# Substitutions in an antibody Fv against a Dyadobacter DUF4160 protein

Target, a DUF4160 domain-containing protein from Dyadobacter: MPKILEYFGIVFYFYSNDHLPIHVHVSYNEFETVFEIFFEEGKLKEVRLRDVPGIEALPAVQFKEARKVIEAYAEVIVNRWTDFFVLKKKVSIIKITKRL

Starting Fv, heavy (HC) and light (LC) variable domains: VH: EVQLVQSGAEVKKPGESLKISCKGSGYKNNKLNLGWVRQMPGKGLEWMGMIDTYKDEIRYSPSFQGQVTISADKSITTAYLQWSSLKASDTAMYYCARRYRVMGIVLYSPWGQGTLVTVSS VL: DIVMTQTPLSSPVTLGQPASISCRSSQSLLNSDGINVLSWLQQRPGQPPRLLIYKGSSRKSGVPDRFSGSGAGTDFTLKISRVEAEDVGVYYCMQTFQLPYTFGGGTKVEIK

Computed backbone of the complex, before any changes:
């Protein structure tokens, strides 16, 4: 499972297979939330929670920050998803060091 | 906040049956995923098995297969550990612990307060 | 079954001094994603176990930073940099790499 983004201890990664919609796993400490990302005509349409059994959801603060990162980096996420699942390329992590 | 509350201490005789419970609270859904752990007096921890009500899956440690029954009542978010015929060697503290995942790794937290089972003639 | 061997069995420590606990597994706990599937639990006297460290070195939220985990593969260490009175208890390593899940035998930390 490749890590794709890191933002102040919040880690974003792909875990499951290449089924649409694109979903990003987000962890902070022992907590995890899965977001589904929907695009229409190359533009971000919606970021939705995926109901996943057996995880403990992100705390409210980290949830809000994770959502901001996903919205700001949606194109990066899509490109890395395509690189990894479609083009079979290795992907490297981007560390985000500035507050959004 | 998820919490696990176990049933009270039990004093039993060999050959008797027993069913102890672990009730979850603080969940939004009625799905339980937890393990049972034995601690014999003055001894370490032993994993007995687990139940995952999302997958309808029960697994036992080989050491406990056929010795106990793990079950759940999803309608009240409660799991059970049951013996059909207790032995003196079943005297122990029994814990339930919530089983969950992060980054594909299974973790056990939180733990119930424990149920002391004493089996003596 | 994966055998987990802890040393020492007992670790008497002066308040404010460090403690170090070793755990060895009979096979590597490093999974295909490069994660060491090893947890450390603390059991204070009369209390249930609680999770301290997971993935070999990650502290659970709310755990003081005087607790640190290190190691990889088959060799893992839990360190308490400055032992406090509340740290008295038994510490267990646990693998959830494969079924059946197994624990180390425990290490008792006590104040001398």
């Amino acid at each position: 499972m490749p890590k794709i983004l890191e933002y102040f201890g919040i880690v974003f990664y792909f875990y499951s297979n290449d089924h649409l919609p694109i979903h990003v796993h987000v962890s902070y400490n022992e907590f995890e939330t899965v977001f589904e990302i929907f695009f229409e005509e190359g533009k971000l349409k919606e970021v939705r929670l995926r109901d996943v059994p057996g995880i403990e959801a992100l705390p409210a603060v980290q949830f809000k920050e994770a959502r901001k990162v996903i919205e700001a980096y949606a194109e990066v996420i899509v490109n890395r998803w395509t690189d990894f699942f479609v083009l079979k390329k290795k992907v490297s992590i981007i560390k985000i060091t500035k507050r959004l | 906040e998820v919490q696990l509350v176990q049933s009270g201490a039990e004093v039993k005789k060999p050959g008797e049956s027993l069913k102890i419970s672990c009730k979850g609270s603080g969940y939004k859904n009625n799905k339980l995923n937890l393990g049972w752990v034995r601690q014999m007096p003055g001894k370490g921890l032993e994993w007995m098995g687990m139940i995952d009500t999302y997958k309808d899956e029960i697994r036992y440690s080989p050491s406990f297969q056929g010795q106990v029954t793990i079950s759940a009542d999803k309608s009240i978010t409660t799991a059970y550990l049951q013996w059909s015929s207790l032995k003196a060697s079943d005297t122990a503290m029994y814990y339930c612990a919530r089983r969950y995942r992060v980054m594909g790794i299974v973790l056990y937290s939180p733990w119930g307060q424990g149920t002391l089972v004493t089996v003596s003639s | 079954d994966i055998v987990m061997t802890q040393t020492p069995l007992s670790s008497p420590v002066t308040l404010g001094q460090p403690a170090s606990i070793s755990c060895r597994s009979s096979q590597s706990l490093l999974n295909s994603d490069g994660i060491n599937v090893l947890s450390w639990l603390q059991q204070r006297p009369g209390q249930p176990p609680r999770l301290l460290i997971y993935k070999g070195s990650s502290r659970k939220s709310g755990v003081p930073d005087r607790f640190s985990g290190s190691g990889a593969g088959t060799d893992f260490t839990l360190k308490i940099s400055r032992v406090e009175a509340e740290d008295v208890g038994v510490y267990y390593c646990m693998q959830t790499f494969q079924l059946p899940y197994t624990f180390g035998g425990g290490t008792k930390v006590e104040i001398k």

Numbering runs sequentially along each chain and follows no antibody scheme. The structures and binding effects described here may be plausible, but all were computed and none was measured.

The site centred on two acidic target loops, one carrying N29 and E30, the other P53, G54 and E56. Target E30 lay against HC Y100 and V102 of CDR-H3 and against LC Y54, K60 and S61. Target E56 met HC R98 and Y100, while HC M103 reached target M1, Y13, S27 and E32.

Each design was built on the best one so far, called the reference, and compared with it.

## Design 1: HC Y100F

HC Y100F was expected to enhance affinity and became the reference. Phenylalanine rested against target E30 and E56 just as tyrosine had. The ring apparently sufficed to cover these glutamates, though the contacts did not show why losing the hydroxyl helped.

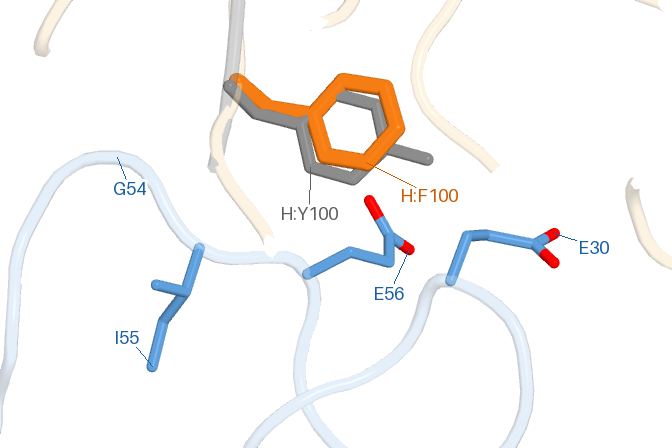
HC Y100F near target E30 and E56, with the old side chain gray, the new one orange and target residues blue. Throughout, dashed lines are the polar contacts of just the one model drawn; the text counts only contacts that most of the models share.

## Design 2: HC V102I

With HC V102I, predicted binding was much weaker. Valine had sat against target E30, whereas the isoleucine variant could not be placed reliably. Such a penalty for one extra methylene suggests a tight space.

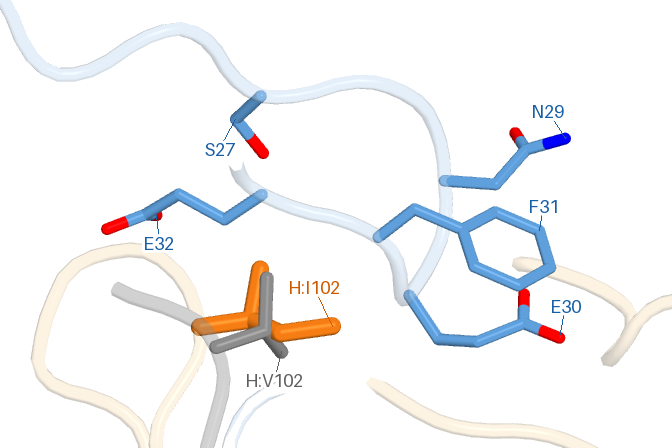
HC V102I beside target S27, E30 and E32.

## Design 3: HC F100D

HC F100D brought a large predicted loss. The ring spanning target E30 and E56 was gone, and no dependable binding mode emerged. A short carboxylate between two glutamates probably added repulsion while removing packing surface.

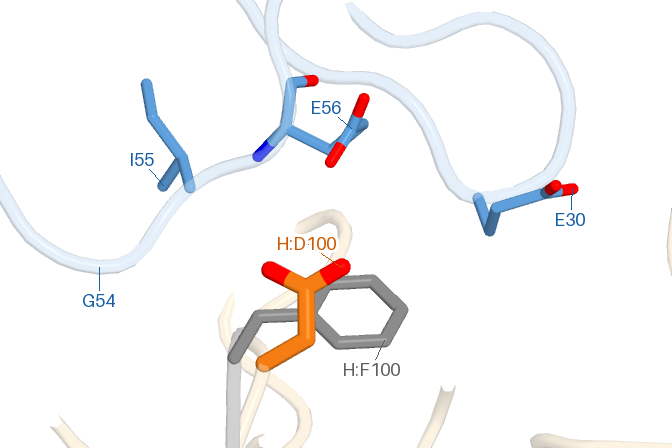
HC F100D laid onto the reference pose, near target E30 and E56.

## Design 4: HC V102Y + LC S61G

HC V102Y + LC S61G ranked far lower. Both original residues had engaged target E30, valine by packing and the CDR-L2 serine by hydrogen bonding, and the new complex was uncertain. Tyrosine may have been too bulky, and glycine lacks the serine hydroxyl, but these effects could not be separated.

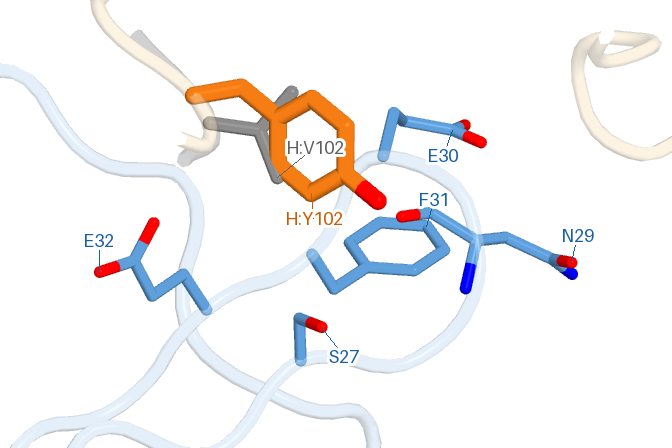
HC V102Y overlaid on the reference pose, beside target S27, E30 and E32.

## Design 5: LC S61R

Predicted binding was sharply reduced by LC S61R. Serine had hydrogen-bonded to target E30 through both backbone and side chain; with arginine, the Fv had no well-defined placement. A positive charge looks attractive near glutamate, but the long side chain probably could not reproduce that close geometry.

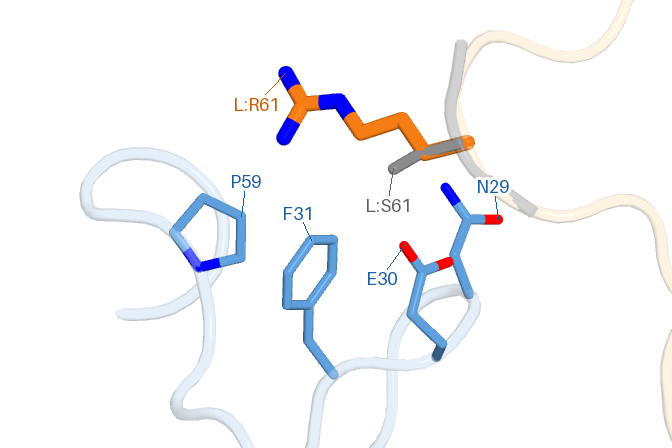
LC S61R with target N29, E30, F31 and P59.

## Design 6: HC V102P + HC I105S

HC V102P + HC I105S was expected to reduce affinity greatly. In the reference, V102 touched target E30 and I105 had no consistent target partner. The variant's contacts were too uncertain to read. Proline may have distorted CDR-H3, or serine may have removed hydrophobic support within it.

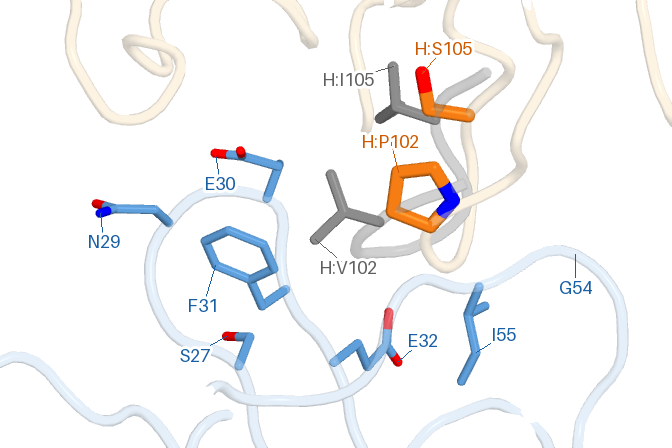
HC V102P + HC I105S with target E30, E32, G54 and I55.

## Design 7: HC V102R

HC V102R gave much weaker predicted binding. Valine's packing against target E30 gave way to an unresolved interface, with no evidence of a new salt bridge. As with isoleucine, poor fit is a likely explanation, and opposite charge did not rescue it.

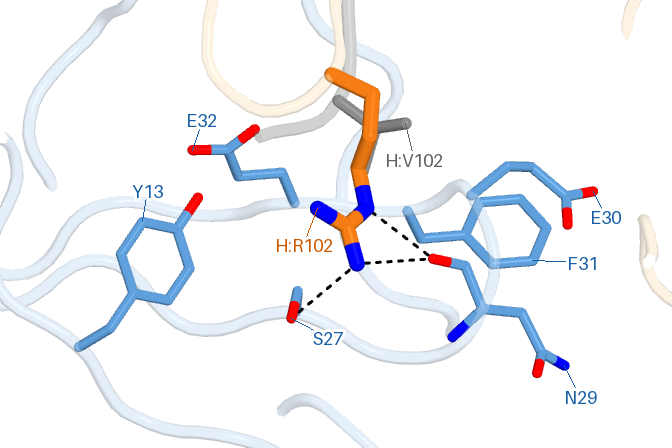
HC V102R near target Y13, S27, E30 and E32.

## Design 8: LC S61N

A large predicted loss followed LC S61N. No trustworthy arrangement replaced the serine's hydrogen bonds to target E30. Asparagine can also donate hydrogen bonds, so the position seemed to depend on serine's size and reach as well as its polarity.

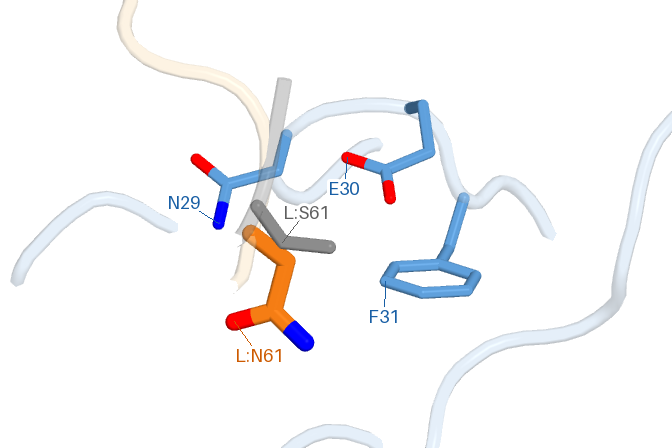
LC S61N beside target N29, E30 and F31.

## Design 9: HC R101A + HC V102F

HC R101A + HC V102F ranked much lower than the reference. R101 had bonded backbone to backbone with target G54, and V102 had leaned on target E30, but the variant's pose was unreliable. Alanine could in principle keep that bond, and phenylalanine may have crowded the site, though neither substitution was tested alone.

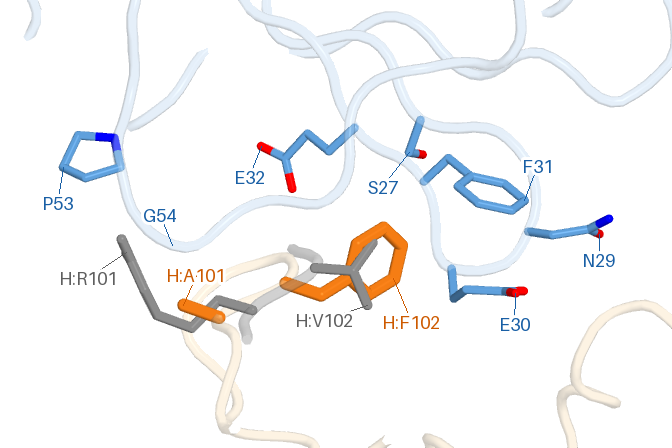
HC R101A + HC V102F laid onto the reference pose, with target E30, P53 and G54.

## Design 10: HC R101L

HC R101L strongly reduced predicted binding. Leucine kept the backbone hydrogen bond to target G54 and even added packing there, so the contacts did not explain the loss. Arginine's charge may have complemented the acidic surface from a distance.

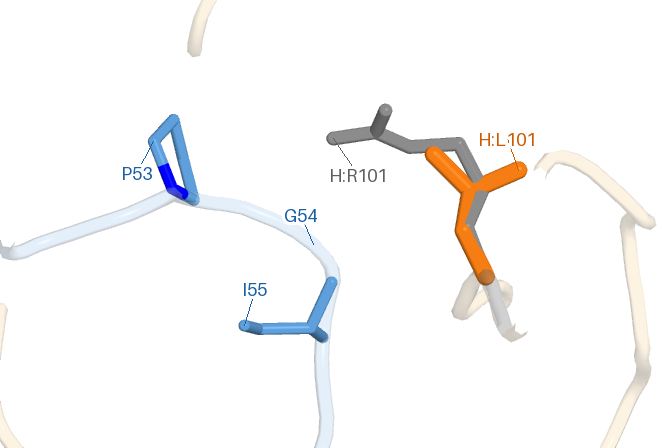
HC R101L next to target P53, G54 and I55.

## Design 11: HC F100R

Predicted binding was weaker with HC F100R. Arginine still lay against target E56, formed a salt bridge with it and hydrogen-bonded to the backbone of target E30, but the packing on E30 disappeared. The polar contacts apparently did not repay the loss of the flat aromatic face.

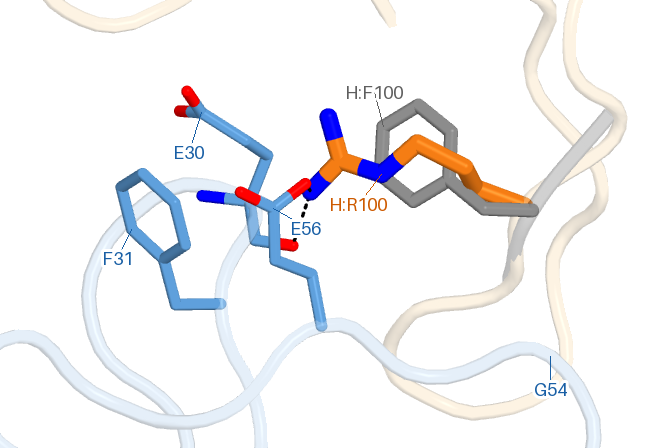
HC F100R with target E30, F31, G54 and E56.

## Design 12: HC K31Q

HC K31Q produced a predicted gain and joined HC Y100F in the reference. Neither lysine nor glutamine at this CDR-H1 position made lasting contact with the target. Elsewhere, LC S61 began to pack against target F31, which hints at a small shift of the interface, but the cause of the gain remained unclear.

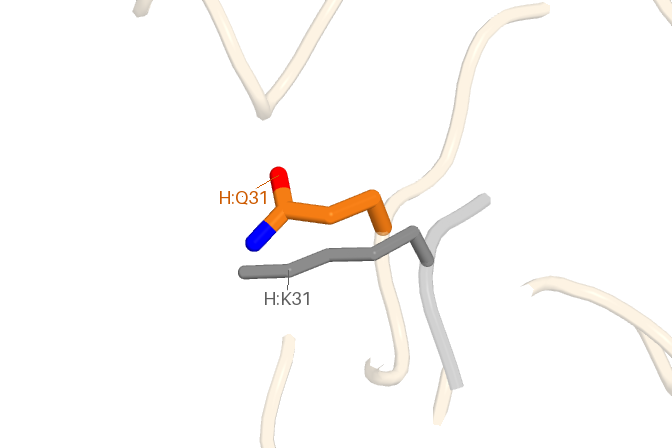
HC K31Q, with no target residue close enough to draw.

## Design 13: HC R98D + HC F100H

HC R98D + HC F100H was expected to reduce affinity severely. Aspartate lost arginine's salt bridge to target E56 and found no other steady partner. Histidine stayed against E56 but exchanged packing on target E30 for a hydrogen bond to its backbone. HC M103 regained a contact with target S27 that the reference lacked. Placing an acid near E56 was plausibly costly, although the histidine may have contributed.

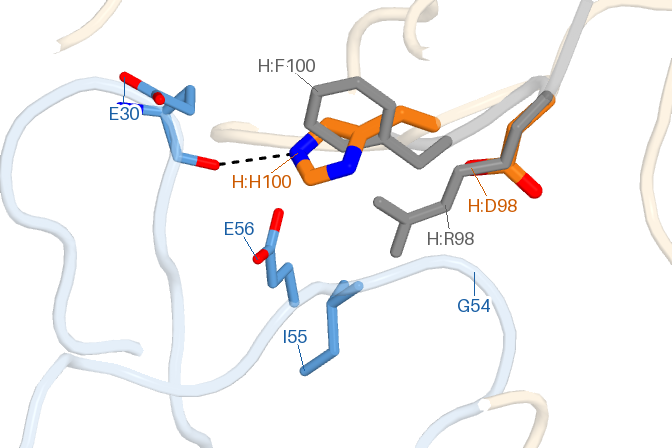
HC R98D + HC F100H near target E30 and E56.

## Design 14: HC V106Y

HC V106Y ranked lower. This CDR-H3 position had no persistent target contact before or after, so the interface offered no direct explanation. The larger ring may have disturbed the loop's own packing.

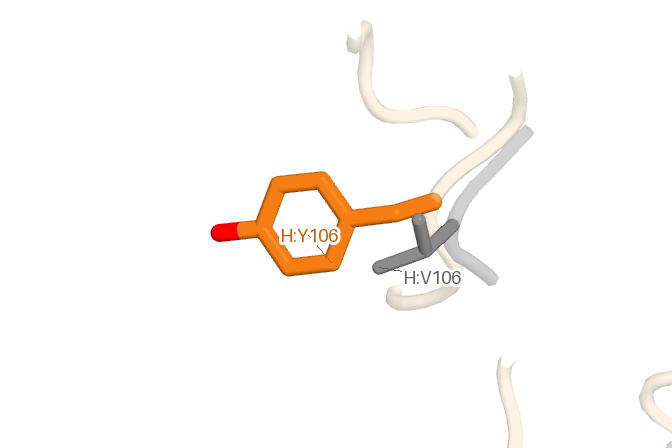
HC V106Y, with no target residue within drawing range.

## Design 15: HC N29Y

Predicted binding was essentially unchanged by HC N29Y, and the reference kept asparagine. That CDR-H1 residue had only grazed target D51, and tyrosine made no stable contact, as might be expected at the rim of a site.

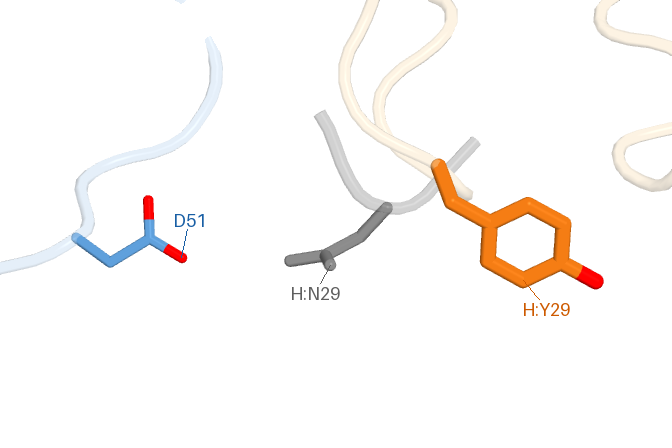
HC N29Y with target D51.

## Design 16: HC R98Y + LC Y54H

HC R98Y + LC Y54H improved predicted binding, and both substitutions entered the reference. HC Y98 replaced the salt bridge to target E56 with a hydrogen bond and packing.

In the LC framework, Y54 had hydrogen-bonded to the backbone of target N29 and E30 and rested on E30. The smaller histidine bonded to the N29 side chain and packed against both residues. LC K55 and R59 also gained hydrogen bonds with target N29, and HC M103 picked up packing on target S27. Histidine may have let CDR-L2 settle closer, but the gain can be assigned only to the pair.

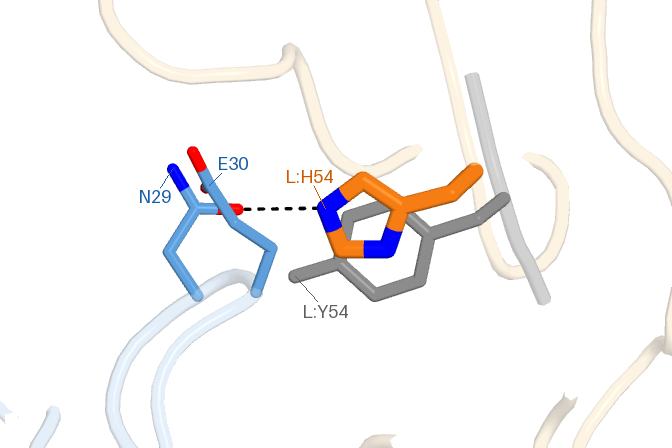
LC Y54H beside target N29 and E30.

## Design 17: HC V102P

On its own, HC V102P caused a large predicted loss. Proline touched target E30 as valine had, yet target E56 lost its hydrogen bond from HC Y98 and its packing with HC F100. The constrained backbone probably reshaped CDR-H3, carrying the damage to residues further along the loop.

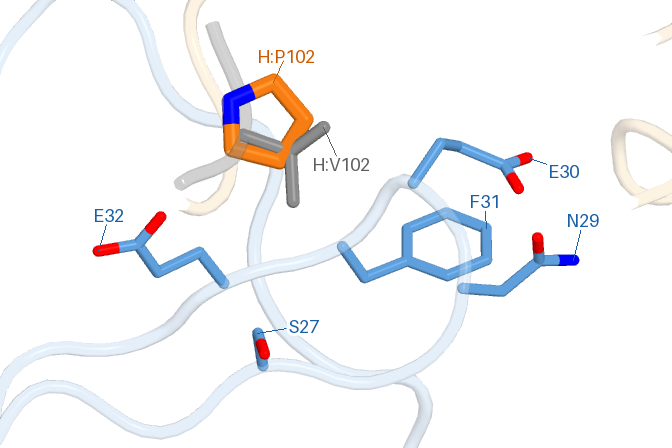
HC V102P near target S27, E30 and E32.

## Design 18: HC Y98E

HC Y98E left predicted binding far weaker. Tyrosine had bonded to and covered target E56, whereas the glutamate variant yielded no convincing complex. Repulsion between carboxylates is the likely reason, in line with the earlier design containing HC R98D.

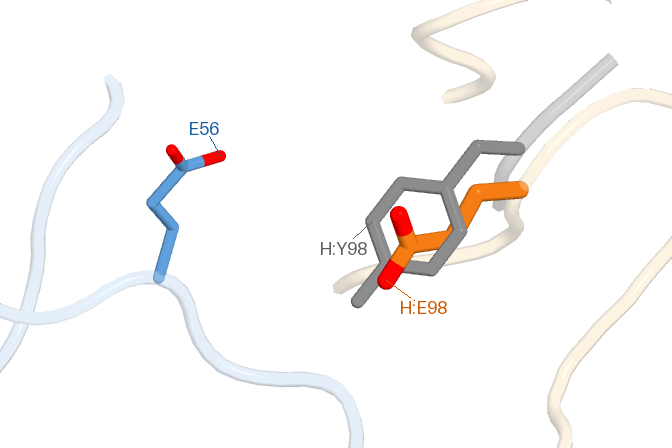
HC Y98E with target E56.

## The final design

Design 16 was the best overall and ranked far higher than the starting Fv. It carried HC K31Q + HC R98Y + HC Y100F + LC Y54H, and its interface was modelled with confidence.

Final sequence: VH: EVQLVQSGAEVKKPGESLKISCKGSGYKNNQLNLGWVRQMPGKGLEWMGMIDTYKDEIRYSPSFQGQVTISADKSITTAYLQWSSLKASDTAMYYCAYRFRVMGIVLYSPWGQGTLVTVSS VL: DIVMTQTPLSSPVTLGQPASISCRSSQSLLNSDGINVLSWLQQRPGQPPRLLIHKGSSRKSGVPDRFSGSGAGTDFTLKISRVEAEDVGVYYCMQTFQLPYTFGGGTKVEIK

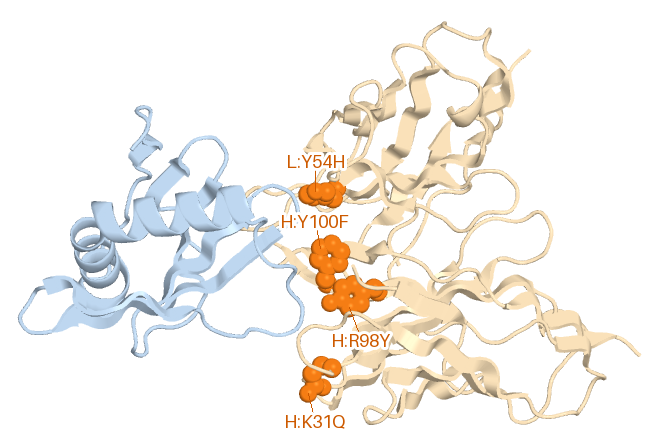
The final complex, with the target pale blue, the Fv pale orange and side chains that differ from the start as orange spheres.

## What this target wants from a binder

The predictions favored close packing and well-placed hydrogen bonds around target N29, E30 and E56. In CDR-H3, that meant phenylalanine at HC 100 across both glutamates, arginine at HC 101 with its backbone bonded to target G54, and compact valine at HC 102 against E30. In CDR-L2, it meant a small hydrogen-bond donor, serine, at LC 61. Tyrosine at HC 98 and histidine at LC 54, rings that both pack and hydrogen-bond, were favored as a pair.

Other contacts came from positions that were never varied: HC M103 on target M1, Y13 and S27, HC Y54 on target P53, LC D33 on target M1, and the LC K60 salt bridge to target E30.

The predictions argued against acids at HC 98 or 100, leucine at HC 101, larger residues or proline at HC 102, tyrosine at HC 106, and longer side chains at LC 61. Although the site was acidic, introducing arginine at HC 100, HC 102 or LC 61 reduced predicted binding each time, suggesting that fit mattered more there than added positive charge.